# Reading the interface of a minibinder against adenosylcobinamide kinase

We begin with a helical minibinder of 66 residues, set against adenosylcobinamide kinase from Prochlorococcus.

Target: MEVKDNISSNIIFITGGTKSGKSQFAEYLGKKISKITYIALSESRPEDINWQKKINNHRKRRPKEWGLVETNNLINTLKNENGPILIDSIGGFIMESINKNDEEWEKMINSLLDLLVMRVKTTLIVGEQVGWSLVSEYEIGNKYIERLGDLQKRITKISLENWLTLNGRAIKLDNISIEIPT

Starting binder: DPDESREELFRTMKKILLNVPDSILAFLFRYLARYRDSGDEYGRAAFRYADYRLRRNGVDVAAVLR

The predicted pose of the binder on its target:
């Protein structure tokens, strides 16, 4: 019921498998906005050389005029960030909180969703398509899959635009899909 | 700068709305409803949040507006 119940947040949610082009598409959309803050979600691992390379590659890829926040606490970052942002990625948020029990987890996602719903400026969010790609450096488990799927469905419901990337192409789901009945 | 002043006011309002109990938010919701279709994007965001949170917590928002 898109008109009666919906006042859309200015959220553009982009999901896809590994190497599908999701981050590149989010960056493409972000370049149409003059200044954006890139929020890199990763657990700090200073001794892990592969993690250090990943962080450095993120820094090199973005336009130099963009802000950069590297964090393992997305909720706290969102409390203090009011400008246009790109969050890369929701998978990182799941991993930073994977050890929370279900009650603590539900409180965390409610806090995250409260902050996202109240966003005024453009908010680009990169998510994951689990099971379509090789496992990332994060351990894949039943809890990760369940929590990622649940959170991404909830983000979809509050987002203005929802995109799927596949093989270097981007598909706007809002134009060619229906909401699955519950 | 008017846009910066409004953003600072919204930042304060955001802290308040996030921390009030549902009973207070439901009371404020009647006032916030005037922003549903407003040109004021901060007002719309406040209404959007109140509507979202009250519905998530099982409040009948249509009854609140009557």
């Amino acid at each position: 019921m898109e008109v009666k119940d919906n006042i859309s947040s200015n959220i553009i949610f982009i999901t896809g498998g590994t190497k599908s082009g999701k981050s590149q598409f989010a960056e493409y959309l972000g370049k149409k906005i003059s200044k954006i803050t890139y929020i890199a979600l990763s657990e700090s691992r200073p001794e892990d050389i592969n993690w250090q390379k990943k962080i450095n590659n993120h820094r090199k890829r973005r336009p130099k005029e963009w802000g950069l926040v590297e964090t393992n606490n997305l909720i706290n970052t969102l409390k203090n960030e009011n400008g246009p942002i790109l969050i890369d990625s929701i998978g990182g948020f799941i991993m930073e909180s994977i050890n929370k029990n279900d009650e603590e987890w539900e409180k965390m996602i409610n806090s995250l969703l409260d902050l996202l719903v109240m966003r005024v400026k453009t908010t680009l969010i990169v998510g994951e398509q689990v099971g379509w790609s090789l496992v990332s450096e994060y351990e894949i488990g039943n809890k990760y899959i369940e929590r990622l799927g649940d959170l991404q469905k909830r983000i979809t419901k509050i987002s203005l635009e929802n995109w799927l990337t596949l093989n270097g192409r981007a598909i706007k789901l809002d134009n060619i899909s229906i909401e699955i009945p519950t | 700068d008017p846009d910066e002043s409004r953003e600072e006011l919204f930042r304060t309002m955001k802290k308040i709305l996030l921390n009030v109990p549902d009973s207070i938010l439901a009371f404020l919701f009647r006032y916030l409803a005037r922003y549903r279709d407003s040109g004021d994007e901060y007002g719309r965001a406040a209404f959007r949040y109140a509507d979202y949170r009250l519905r998530r917590n099982g409040v009948d928002v249509a009854a609140v507006l009557r």

The binder presents its first and third helices. From the first, F10, K14 and L18 gather around the target's M118. From the third, Y42 meets target V120, R48 and Y52 share target V117, and R56 pairs with target D114.

Every structure and outcome here is a model's prediction, plausible but untested by experiment. Each mutant is built on the baseline, the best design so far, and substitutions always name binder residues.

## The face around the target's M118

Our first mutant is E7->L + L17->E + L18->F + R36->K. L18 rests against target D114 and M118, L17 and R36 only graze the target, and E7 makes no steady contact. Given these substitutions, the mutant is expected to fall far short of the baseline in binding. The model cannot place it reliably. A bulky ring and a new charge may both sit badly beside the methionine.

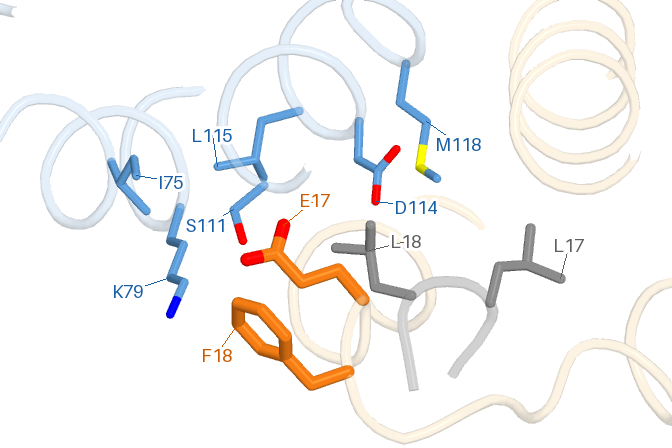
L17->E and L18->F are overlaid on the earlier pose near target D114, L115 and M118, with old side chains gray, new ones orange and target residues blue. Here and below, any dashes link polar atoms that lie close in one sampled model; some don't hold up in repeat predictions, and the text doesn't count them.

Next is K14->E + L18->F + A45->E + R48->L. K14 hydrogen-bonds to target N82, L18 and A45 border target M118, and R48 bonds to the target backbone at V117 and R119. This mutant is predicted to bind far more weakly than the baseline. No dependable pose emerges, perhaps because leucine cannot replace arginine's hydrogen bonds and the glutamates bring charge to a greasy patch.

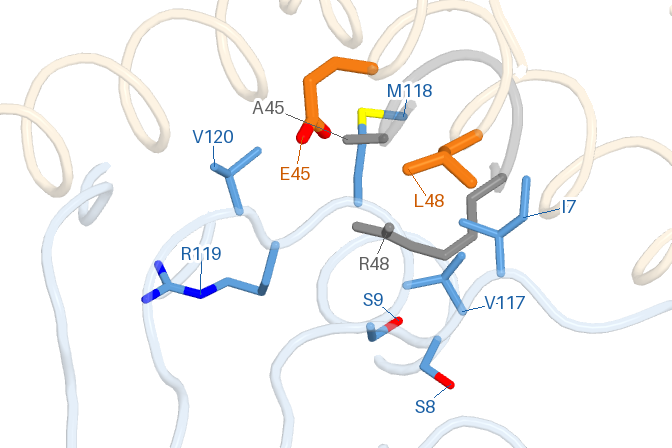
R48->L and A45->E are overlaid on the earlier pose near target V117, M118 and R119.

Now consider R11->L + S23->E + Y52->F + A62->D. R11 brushes target N82, Y52 lies against target L113, V117 and I158, and the others lack steady contacts. Should these be adopted, the model predicts a tighter hold, so this becomes our baseline. F52 keeps the same hydrophobic partners, suggesting the hydroxyl is unnecessary. L11 settles against target N80 and N82, while K14 gains target K79 and a backbone bond to L78. Credit cannot go to any single substitution.

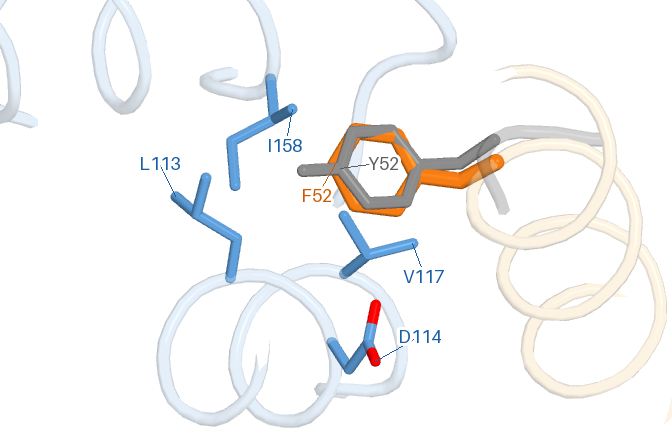
Y52->F is shown with target L113, V117 and I158.

In F10->H + R48->Q + Y49->W + D51->S, we alter F10 on target M118 and V120, Y49 on target D114 and M118, the backbone-bonding R48, and the peripheral D51. The mutant looks, in prediction, like a far worse binder. W49 keeps its partners, but H10 trades its hydrophobic contacts for a bond to target N82, and Q48 retains only target I7. Those losses probably explain the drop.

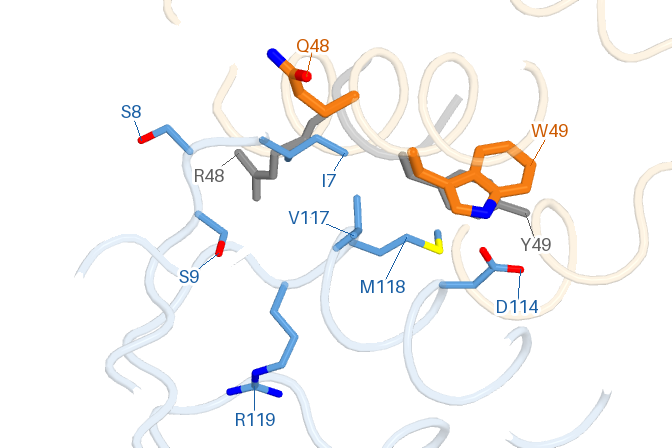
R48->Q and Y49->W are shown with target I7, D114, V117 and M118.

## The third helix and its neighbours

Take A45->Y + R48->K + R55->K + R56->A. A45 now touches target M118, R48 holds the target backbone, R55 has no steady partner, and R56 forms a salt bridge with target D114. With these changes, binding is expected to fall well below the baseline. The pose becomes uncertain. Lysine keeps the charge but lacks arginine's spread of hydrogen-bond donors, alanine forms no salt bridge, and tyrosine may crowd the site.

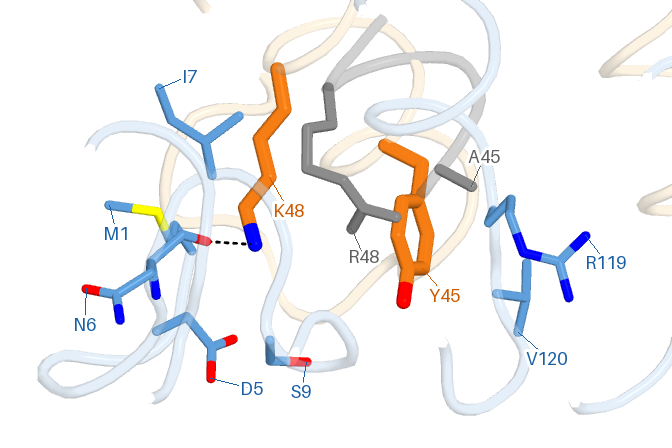
R48->K and A45->Y are shown with target I7, S9, R119 and V120.

Then comes S5->R + E7->R + E41->P + D62->E. E7 has a backbone-mediated bond with target N82, E41 meets target V120 and pairs with K121, and the others lack steady contacts. This mutant is predicted to bind more weakly than the baseline. P41 keeps V120 without the salt bridge, R7 disengages, and K14 loses target L78 and K79. A loosened first helix may be responsible.

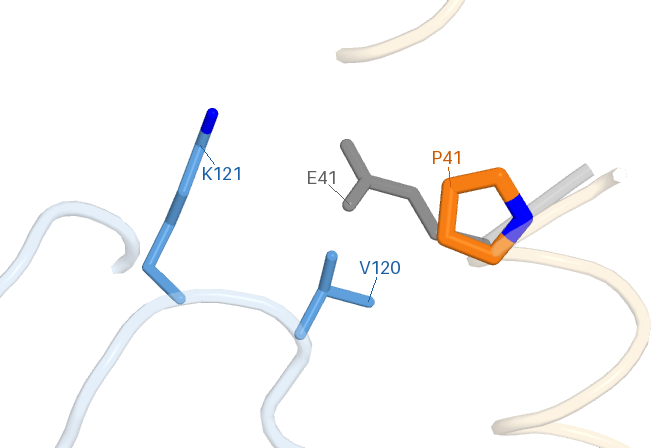
E41->P is shown with target V120 and K121.

K15->M + D51->P + R55->H + R56->L replaces K15, which bonds to target N80, the marginal D51 and R55, and R56 at target N110 and D114. Should we adopt it, a far weaker hold is predicted. The model finds no convincing placement. Beyond the lost polar partners, a mid-helix proline could distort the binding face.

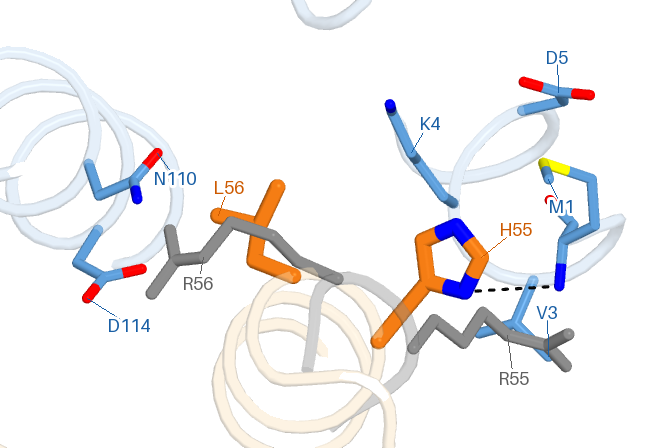
R56->L and R55->H are shown with target N110 and D114.

We turn to E7->D + E41->R + Y42->H + F52->R. E7 engages target N82, E41 and Y42 flank target V120, and F52 covers the target's L113 patch. The modelled mutant looks like a much poorer binder, despite new salt bridges from D7 to target K121 and from R52 to target D114. R52 loses target I158, and R41 puts positive charge beside target K121. Poorer packing and repulsion plausibly outweigh the gains.

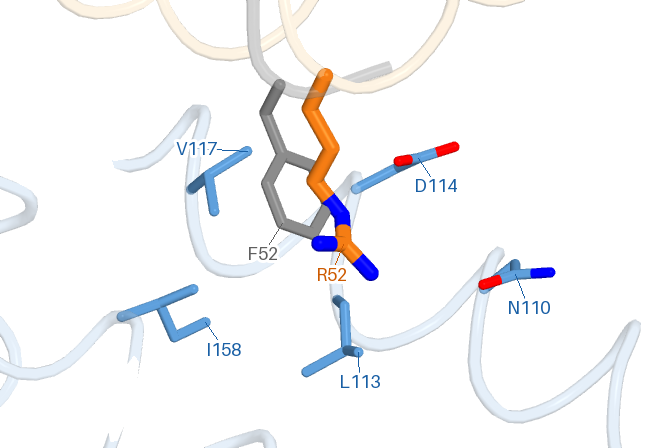
F52->R is shown with target L113, D114, V117 and I158.

E7->L + E41->L + R53->D + R56->Y changes residues that meet the target at N82, at K121 and, for both arginines, at D114, which R53 only skims. Given this set, the mutant is expected to trail the baseline badly. No reliable complex forms in the model. Removing positive charge near D114 while adding an aspartate is a likely contributor.

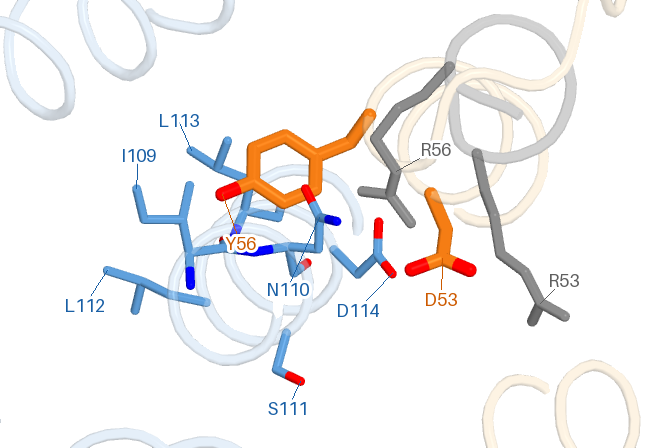
R56->Y and R53->D are overlaid on the earlier pose near target N110, L113 and D114.

## The aromatic contacts and their surroundings

F10->Y + R56->M alters the ring on target M118 and V120 and the arginine paired with target D114. The mutant is expected to show much weaker binding, and it has no trustworthy pose. Methionine offers length without charge, and tyrosine brings a hydroxyl to a nonpolar contact. Either could be the cause.

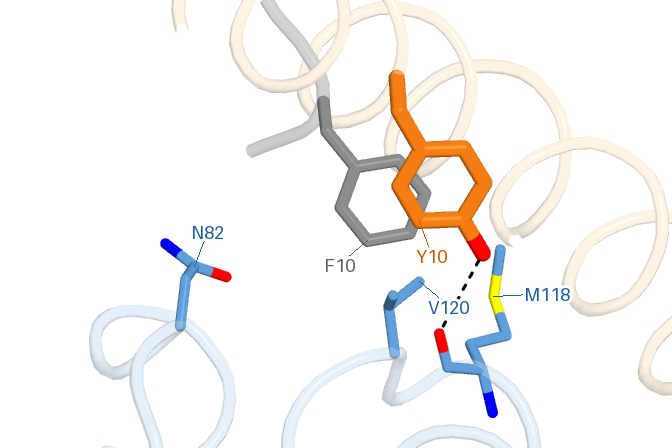
F10->Y is shown with target N82, M118 and V120.

In E7->A + L18->T + D51->S + R56->E, the main contacts at stake are L18's with target L115 and M118, and R56's salt bridge; E7 and D51 lie at the rim. Should these be adopted, the predicted hold is far weaker. Again the placement is uncertain. Threonine offers less hydrophobic surface, and glutamate would probably repel target D114.

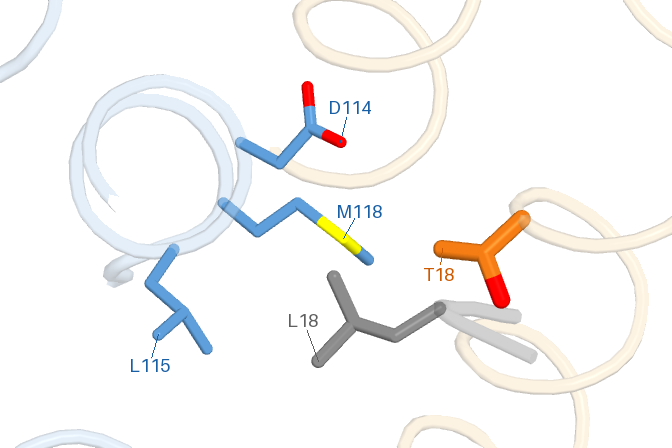
L18->T is shown with target D114, L115 and M118.

E41->S + Y49->H replaces the partner of target K121 and the ring against target D114 and M118. By prediction, it looks like a worse binder. S41 scarcely reaches target V120, and K14 loses its bond to the target backbone. H49 keeps its neighbours, but a smaller, more polar ring may cover the methionine less well.

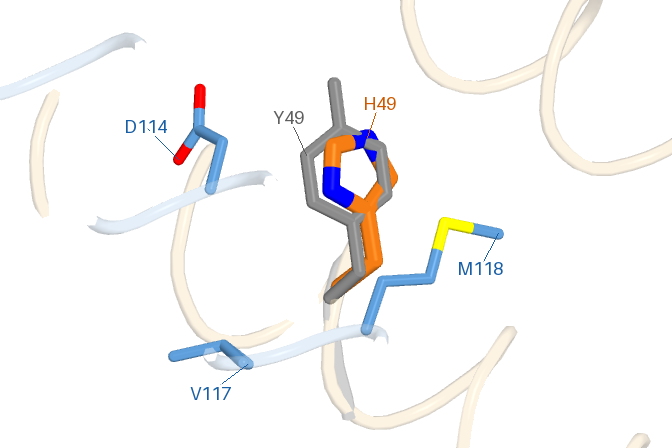
Y49->H is shown with target D114, V117 and M118.

## The rim and the first helix

S5->R + T12->V changes first-helix residues with no steady target contact. Given this pair, the mutant is expected to surpass the baseline in binding, and we carry it forward. Neither new side chain engages the target, so the contacts do not explain the gain.

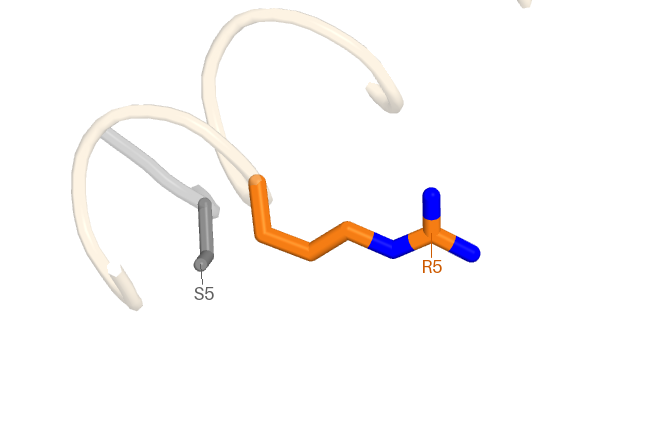
S5->R is shown, with no target residue near enough to draw.

R36->M + E41->P alters the unengaged R36 and revisits E41, beside target V120 and K121. Its predicted binding is on par with the baseline, which we keep. M36 reaches target M1, and P41 retains V120. The salt bridge seems dispensable, unless the methionine compensates.

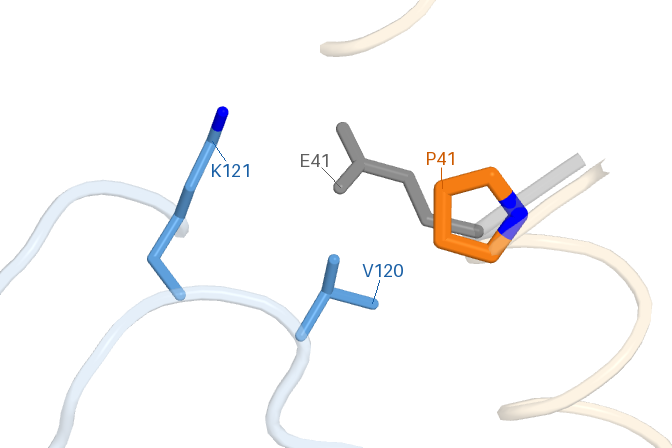
E41->P is shown with target V120 and K121.

V20->I + A46->L enlarges residues that have no steady partner. Should it be adopted, the predicted hold is about equally tight, and the baseline stays. L46 just grazes target M118. The binder's E7 loses target N82, and L11 and K15 lose target N80, which suggests these rim contacts contribute little.

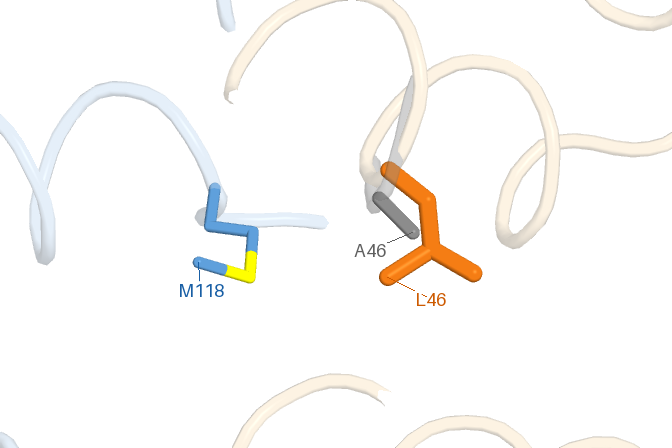
A46->L is shown with target M118.

F10->M + K14->Y + L18->F + Y49->S changes residues that all touch target M118, with K14 also bonding to target L78 and N82. The mutant looks like a far worse binder in the model. Y14 gains a bond to M118's backbone, but M10 disengages, F18 keeps only target L115, and S49 hardly reaches the surface. Uncovering the methionine probably accounts for much of the loss.

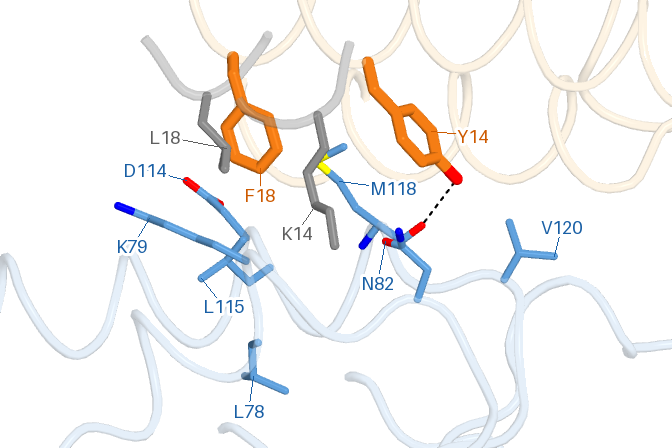
K14->Y and L18->F are shown with target L78, N82, L115 and M118.

## What the target wants

The best design carries R11->L + S23->E + Y52->F + A62->D and S5->R + T12->V. It is predicted to bind far better than the start, with a confidently modelled interface.

Final binder: DPDERREELFLVMKKILLNVPDEILAFLFRYLARYRDSGDEYGRAAFRYADFRLRRNGVDVDAVLR

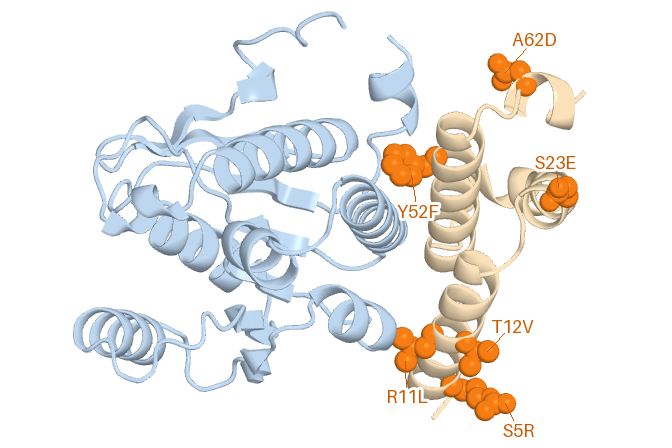
The final complex shows the target in pale blue, the binder in pale orange, and side chains changed from the start as orange spheres.

The predictions favor hydrophobic cover for target M118 and V120, supplied by the binder's F10, L18, Y42 and Y49, with a small A45 among them. They favor phenylalanine at binder position 52, against target L113, V117 and I158. Around this core they favor long, positive side chains: K14 for target L78 and N82, R48 for the target backbone at V117 and R119, and R56 for target D114.

Because substitutions came in groups, each preference is an inference. Still, the predictions argue against replacing either arginine, making the core more polar, enlarging L18, or placing like charges near target D114 or K121. Binder positions 20, 36 and 46, and proline at 41, appear to offer more latitude.